The target is a putative FUR-family ferric uptake regulator from Patulibacter: MSGSATTDTGERWLRAASAALRRGGHRVGGAREAVLEELAGSGGCCSAAELELRLRRSPRPVGDATVYRTLNLLGELGLVQPFDPGDRVMRFELVLPGGGHHHHAVCERCGATTAFEDDGLEAAIARVAEQTGYRIDAHDLVLRGACPACAAREREVIPAAARHAGGEAGGGIGDR

The starting design is a 63-residue minibinder: MIDIENINLRELIAMWRALFPMQRYMRRNRHHSPEARRLLDRAERLFIRILRDYNRRQARERQ

The predicted pose of the binder on its target:
Amino acid sequence: MSGSATTDTGERWLRAASAALRRGGHRVGGAREAVLEELAGSGGCCSAAELELRLRRSPRPVGDATVYRTLNLLGELGLVQPFDPGDRVMRFELVLPGGGHHHHAVCERCGATTAFEDDGLEAAIARVAEQTGYRIDAHDLVLRGACPACAAREREVIPAAARHAGGEAGGGIGDR
Amino acid sequence: MIDIENINLRELIAMWRALFPMQRYMRRNRHHSPEARRLLDRAERLFIRILRDYNRRQARERQ
Repeated sequence: MSGSATTDTGERWLRAASAALRRGGHRVGGAREAVLEELAGSGGCCSAAELELRLRRSPRPVGDATVYRTLNLLGELGLVQPFDPGDRVMRFELVLPGGGHHHHAVCERCGATTAFEDDGLEAAIARVAEQTGYRIDAHDLVLRGACPACAAREREVIPAAARHAGGEAGGGIGDR
Repeated sequence: MIDIENINLRELIAMWRALFPMQRYMRRNRHHSPEARRLLDRAERLFIRILRDYNRRQARERQ
């Protein structure tokens, strides 16, 4: 079970998504409700294949068409957005109404995705807009690299002596 | 021309995002055109099939 902040965010998203669907004249119950609940419990991001697998294990049967129709409706409403984390597997990010602008860091090793917000980054993008003279109506940014777990595993494969050159206490060692 | 059987992820995301304004417009104007509603429904079903086929192809290729 993730931390309470993640659980609270999922519950807030579920309420907002259900309300938005109802305002649009769509029923929220049965199979569609199951899809929303699985998305809300996803930790903020999942793939369609992952969603389908978890719903197959659910006591409420959900057909593939309902999964994708629900994702499409949520995308139309701005409550999910698709993105490419760089591994050709489409991910769906949950979008909370009134939420801040955020971006993703993606682990190219295991596919882990971390959302982040940074006012300094947004300011830098604004400076680029000024420098180029473009009116920037939108931007998408994805950072790619290795998550902490994968980076730690790579450190274990590379001998510590090879990485240790160049100091230890509070300073950089071997990573230059 | 886009090759639907070999569509890449960037193209698929672009197609999905392009449908949203059309879907919103048709929902706001549904009382004017039953034929447009039927066309939108057909387009949505086709797109969902493309999306599902893409995801299933990627799952097979990444085994």

The site combines a helical surface of the target, including D64, Y68, N72, G75 and E76, with strands and loops bearing P82, F83, D84, R88, M90 and F92. The binder's first helix lays L9, I13 and W16 over the strands and loops, then reaches target E76 with F20, Q23, R24 and R27. Its second helix places I48, L51, R52 and N55 around target Y68.

All structures and outcomes here are computed, not measured, and real binding may differ. Each mutant is made from the incumbent, the best design so far, and compared with it. Mutations always refer to the binder.

## Mutant 1

W16->S is a probable impairment to binding. The large tryptophan ring rests against target L71, N72, P82, M90 and F92 and donates a hydrogen bond to N72. Serine only grazes P82. Neighbouring binder residues pick up contacts, but apparently cannot make up for the missing ring. The starting design remains the incumbent.

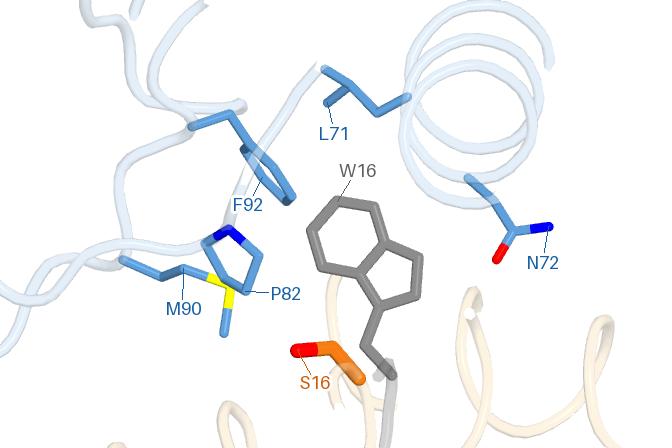
W16->S beside target L71, N72, P82, M90 and F92, with the old side chain gray, the new one orange and target residues blue. These views use one predicted model apiece and draw its polar contacts as dashes; some don't hold up in repeat predictions, and the text doesn't count them.

## Mutant 2

With W16->Y/F20->I/R52->K, the complex is predicted to be more loosely bound. Tyrosine keeps target P82, M90 and F92 but loses L71 and the hydrogen bond to N72. I20 covers target G75 and E76 as phenylalanine did, while K52 keeps Y68 and lets go of D64. The poorer reach at position 16 is a plausible cause, though it is not isolated. The incumbent stays.

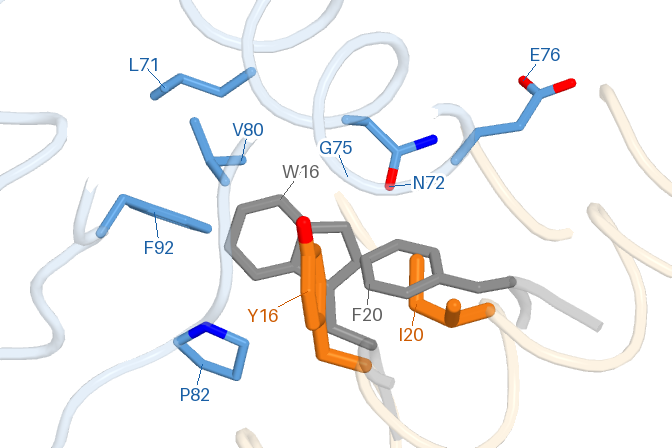
W16->Y and F20->I near target L71, N72, G75, E76, P82 and F92.

## Mutant 3

Introduced into this binder, E44->K/Q58->H is expected to impair binding. E44 hydrogen-bonds to target N72, whereas Q58 only brushes target R88. The mutant cannot be placed reliably, so its contacts are unknown. Lysine cannot accept a hydrogen bond as glutamate does and might be repelled by nearby target R69, but either mutation could be responsible. Both are dropped.

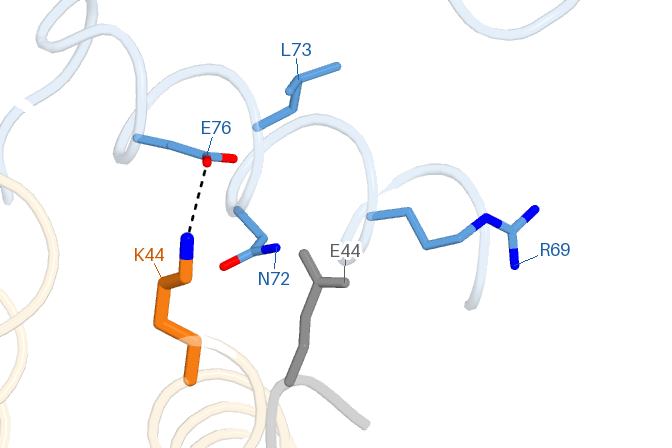
E44->K among target R69, N72, L73 and E76.

## Mutant 4

W16->V/Q23->E/R24->E is a probable large impairment, and leaves no trustworthy placement on the target. Valine is much too small to span the surface that tryptophan covers. Binder Q23 lies against target E76 and R24 hydrogen-bonds to its backbone, so the new glutamates would bring negative charge to an acidic spot. Both effects may contribute, and the mutant is discarded.

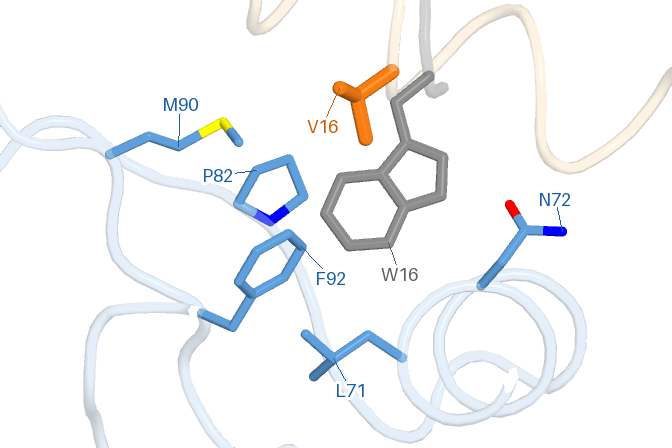
W16->V with target L71, N72, P82, M90 and F92.

## Mutant 5

With N55->L, the modelled complex seems more loosely bound. The asparagine amide hydrogen-bonds to target Y68, which leucine's similarly sized hydrocarbon side chain cannot do. No dependable binding arrangement emerges, but the result suggests that this position needs a polar group. N55 is kept.

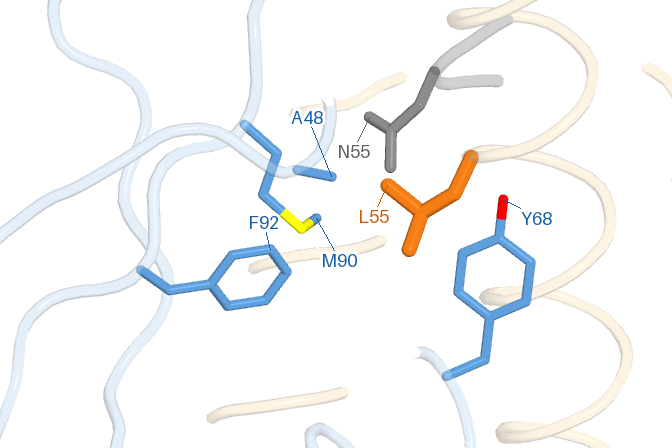
N55->L near target A48, Y68, M90 and F92.

## Mutant 6

R56->M is predicted to have essentially no effect on binding. Arginine's salt bridge to target D64 disappears, and methionine finds no lasting partner. Elsewhere, binder I13 and W16 trade some contacts for others. The bridge seems dispensable, as is common when water competes for both charges. With nothing gained, the incumbent stays.

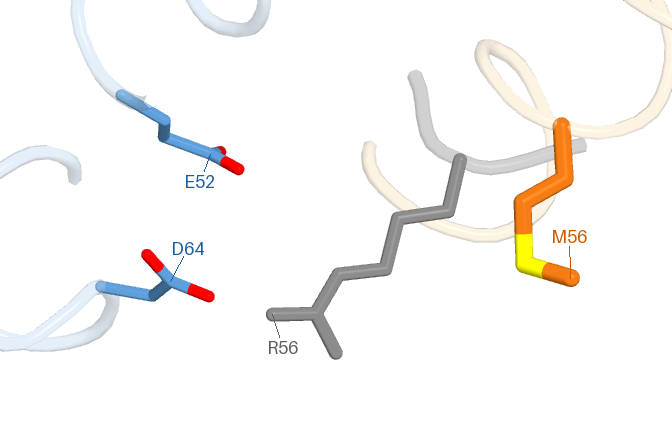
R56->M beside target E52 and D64.

## Mutant 7

I13->M/F20->I/R52->K is a probable wash for binding. The longer methionine retains target P82, F83 and D84 and extends to M90. I20 still covers target G75 and E76, and K52 touches Y68 while forming a salt bridge with D64. The last two mutations also appear in mutant 2, which strengthens the suspicion that replacing W16 caused that loss. Nothing is carried forward.

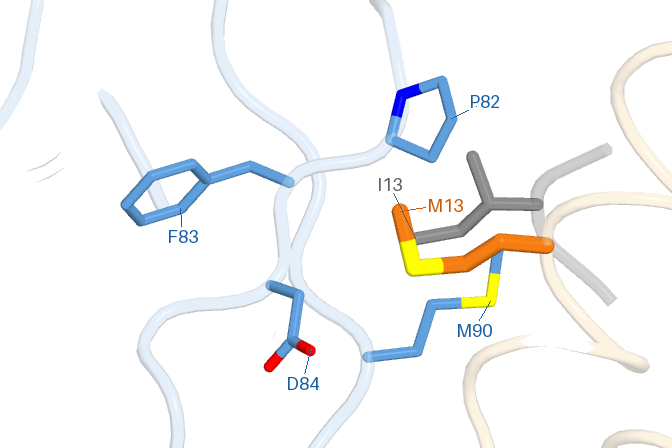
I13->M over target P82, F83, D84 and M90.

## Mutant 8

With I13->F/Q58->I, the complex is predicted to be more tightly bound. Phenylalanine keeps target P82 and D84, gives up F83, and reaches the hydrophobic M90 and F92. I58, like the glutamine before it, scarcely meets target R88. Binder Y54 gains contact with target M90 as L12 and W16 lose it. Better coverage by F13 is a reasonable explanation, but the mutations are not separated. Both enter the new incumbent.

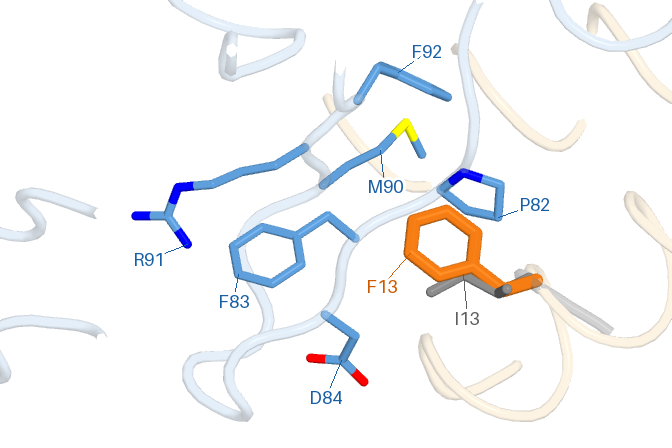
I13->F among target P82, F83, D84, M90, R91 and F92.

## Mutant 9

F20->Y/N55->P is expected to impair binding severely, and the mutant has no reliable placement. N55 in the incumbent touches target A49 and hydrogen-bonds to target E52 and Y68. Proline cannot make those bonds and tends to disrupt helices. Tyrosine adds a hydroxyl where F20 lies against target G75 and E76, with an effect that cannot be judged separately. Neither is kept.

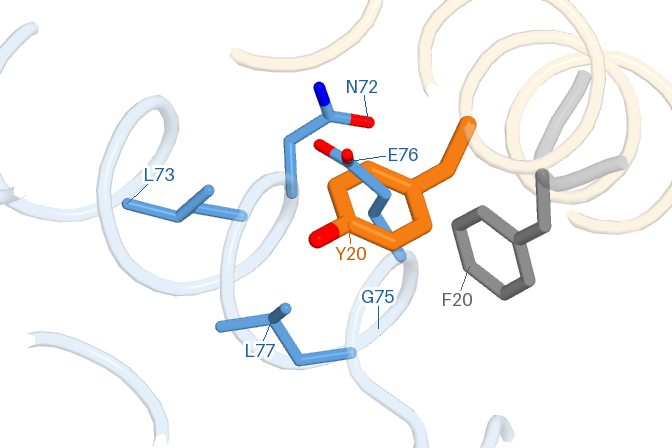
F20->Y, laid onto the earlier design's pose, near target N72, L73, G75, E76 and L77.

## Mutant 10

E44->G/I58->L is a probable impairment to binding. L58 makes fuller contact with target R88 and V89, and glycine removes a negative charge close to target E76. However, both position 44 and binder W16 lose their hydrogen bonds to target N72. That loss, perhaps with glycine's weak preference for helices, may outweigh the gains. The incumbent stays.

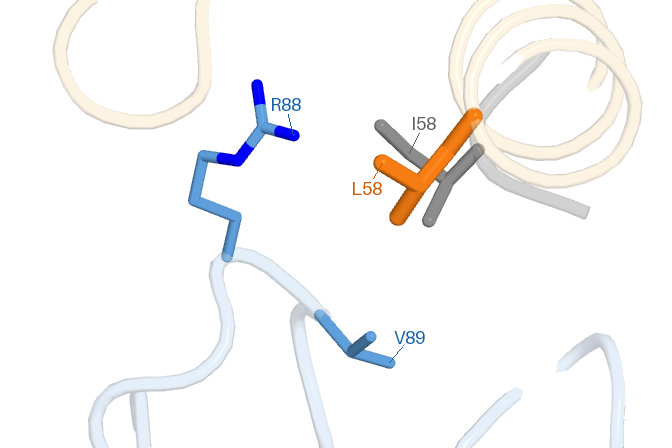
I58->L beside target R88 and V89.

## Mutant 11

With L19->I, the modelled complex seems more tightly bound. Leucine only skims target N72, and isoleucine has no persistent target contact. The binder shifts, however: W16 trades its hydrogen bond to target N72 for one to the backbone of target Y68, and L9 reaches target V89. Isoleucine branches closer to the backbone and may alter how the helix sits, but its own contacts do not explain the gain. This becomes the incumbent.

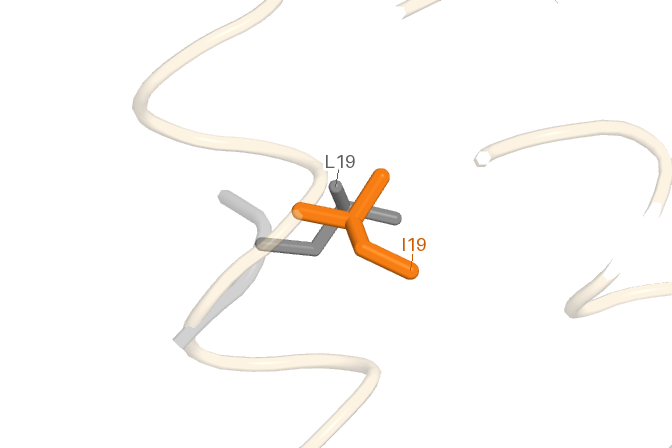
L19->I, with the old binder laid onto the new pose and no target residue close enough to draw.

## Mutant 12

R45->D is predicted to impair binding, although neither side chain holds a steady contact with the target. The binder shifts again, W16 loses its bond to the backbone of target Y68, and F13 moves from target F92 toward F83 and D84. The cause is unclear. Aspartate is a poor helix former and adds negative charge, so an indirect effect is possible. R45 is retained.

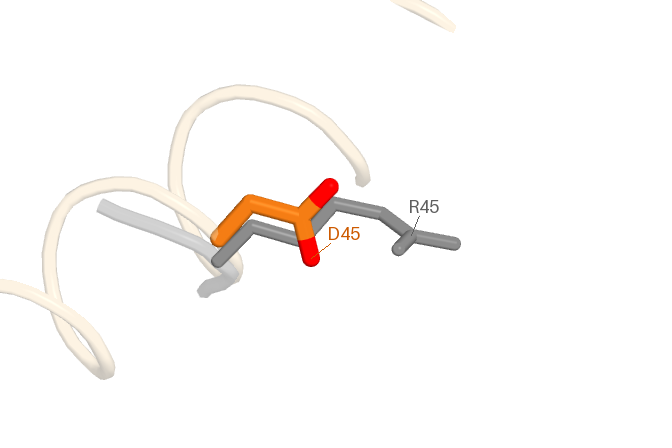
R45->D, with the old binder laid onto the new pose and no target residue within drawing range.

## Mutant 13

F20->I/Q23->M/R52->I is a probable improvement in binding. In the incumbent, F20 lies against target Y68, R69 and N72. After another shift, I20 sits on N72, G75 and E76, and binder W16 recovers its hydrogen bond to N72. M23 rests against target E76, whereas Q23 only grazed R69. I52 exchanges a salt bridge to target D64 for nonpolar contact with D64, A65 and Y68.

Even charged residues have hydrocarbon portions, and covering these may be what helps. No mutation can claim the credit alone, especially as F20->I appears earlier in mutants that gain nothing. All three pass into the new incumbent.

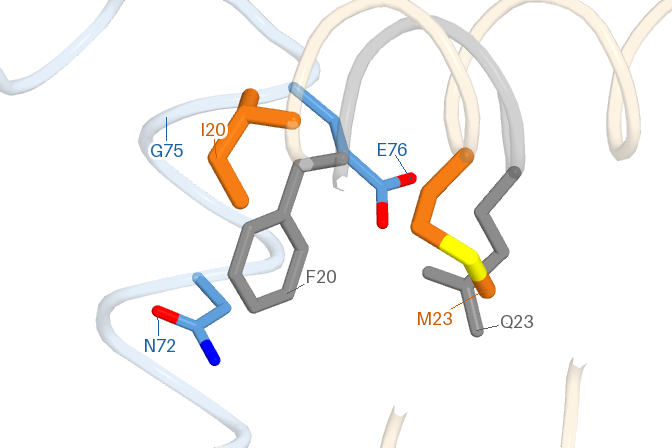
F20->I and Q23->M by target N72, G75 and E76, with the old binder laid onto the new pose.

## Mutant 14

With N6->R/L51->H, the complex is expected to be more loosely bound. Position 6, in a binder loop, stays clear of the target either way. L51 lies against target Y68 and M90, while histidine keeps Y68 but swaps M90 for F92. Binder Y54 also loses target M90. A polar ring probably suits this hydrophobic patch less well than leucine, though R6 is not excluded as a cause. Both are dropped.

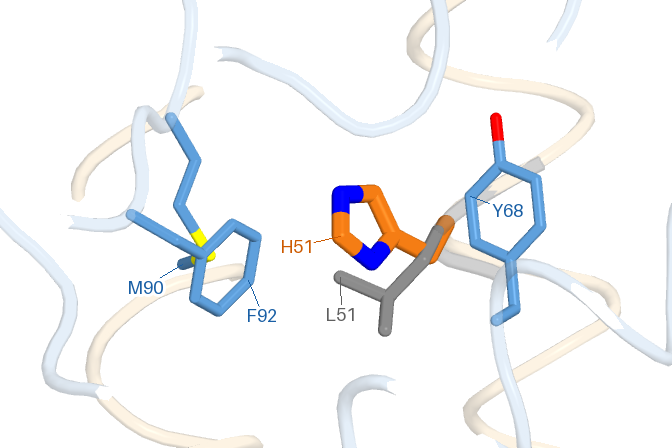
L51->H near target Y68, M90 and F92, with the old binder laid onto the new pose.

## Mutant 15

F47->N is predicted to impair binding severely. Both side chains make only glancing contact with target N72, yet the distant binder L9 loses its hold on target D84, R88 and M90. Phenylalanine may brace the binder's helices against each other, a job that small, polar asparagine would do poorly. A residue can thus matter without covering much of the target. F47 stays.

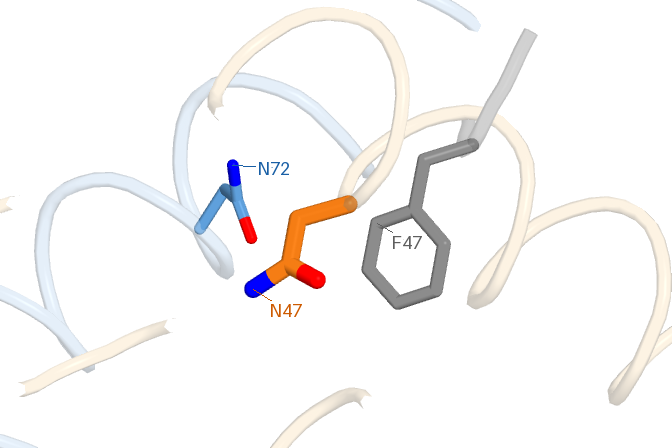
F47->N beside target N72.

## Mutant 16

L9->K is a probable large impairment to binding. Leucine nestles against target D84, R88 and M90. Lysine keeps R88, forms salt bridges with D84 and D87, and hydrogen-bonds to the D87 backbone, but leaves M90. Binder R62 meanwhile loses its own bond to that backbone. The new polar contacts apparently fail to repay the lost hydrophobic contact and the cost of drawing a charge out of water. L9 is kept.

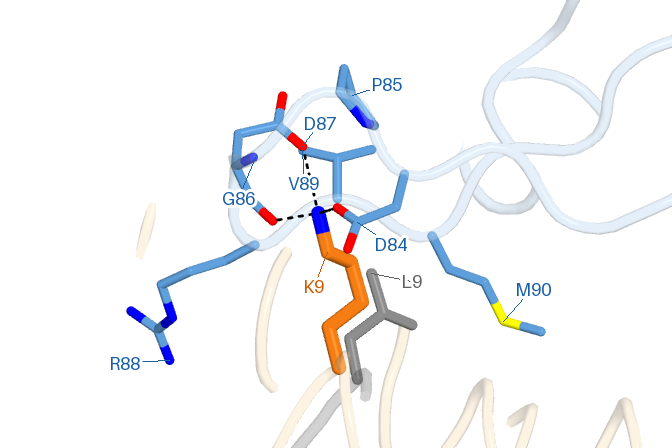
L9->K along target D84, P85, G86, D87, R88, V89 and M90.

## Mutant 17

With W16->Y/L51->H, the modelled complex seems far more loosely bound, and the binder docks differently. Y16 gives up target N72, G75 and F92, lying instead against P82, M90 and R91 and bonding to the R91 backbone. H51 leaves target Y68 for a patch including S47, A48, M90 and F92, with backbone hydrogen bonds of its own. The new contacts do not appear to compensate for changing two central residues together. The incumbent stays.

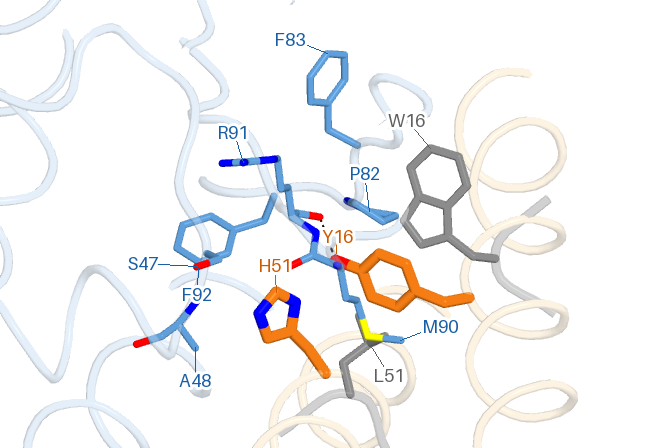
W16->Y and L51->H near target S47, A48, P82, M90, R91 and F92, with the old binder laid onto the new pose.

## Mutant 18

F13->M/R49->K is expected to leave binding about the same. Methionine retains target P82, F83 and D84 but loses M90, which binder L12 and W16 now touch instead. Position 49 keeps its positive charge and still has no steady target partner. An aromatic ring at position 13 therefore seems optional in this setting. The incumbent is unchanged.

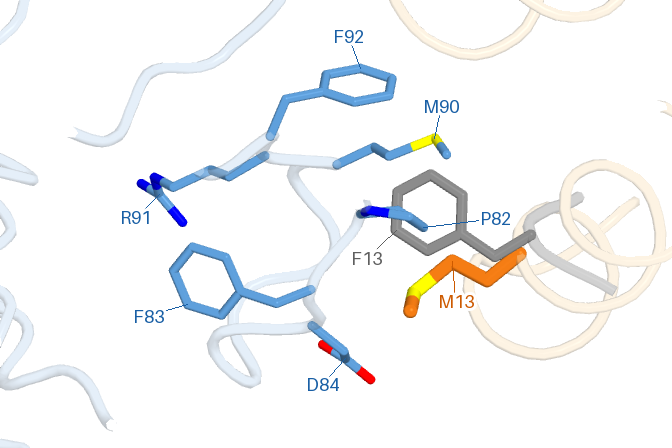
F13->M among target P82, F83, D84, M90, R91 and F92.

## The final design

The best design overall is mutant 13, carrying I13->F/L19->I/F20->I/Q23->M/R52->I/Q58->I. It is predicted to bind far better than the start, with a confidently modelled interface.

Its sequence is: MIDIENINLRELFAMWRAIIPMMRYMRRNRHHSPEARRLLDRAERLFIRILIDYNRRIARERQ

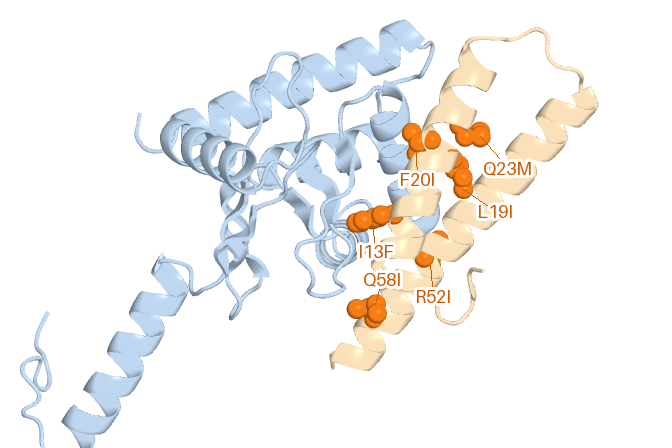
The final complex, with the target pale blue, the binder pale orange and side chains that differ from the start as orange spheres.

## What this target wants

The predictions favor hydrophobic cover over target P82, M90 and F92. Binder position 16 does best as tryptophan, which spans this surface and can hydrogen-bond to target N72. Position 9 favors leucine over lysine, and position 13 accepts phenylalanine or methionine.

Around target Y68, the predictions favor leucine at binder position 51 and a polar amide at 55. Isoleucine at 52 does well in combination with I20 and M23, which lie against target E76 near binder R24 and R27. Behind these contacts, keep the bulky F47 and the favored I19, both of which probably act indirectly. E44 and R45 are also worth retaining, although their roles are less clear.

The predictions argue against shrinking W16, putting polar side chains at 9, 47 or 51, or removing the amide at 55. On weaker evidence, they also discourage adding acids near target E76 and placing proline or glycine in the second helix. Salt bridges alone are a poor guide: the one from binder R56 seems expendable, and those from K9 accompany a large predicted loss of binding.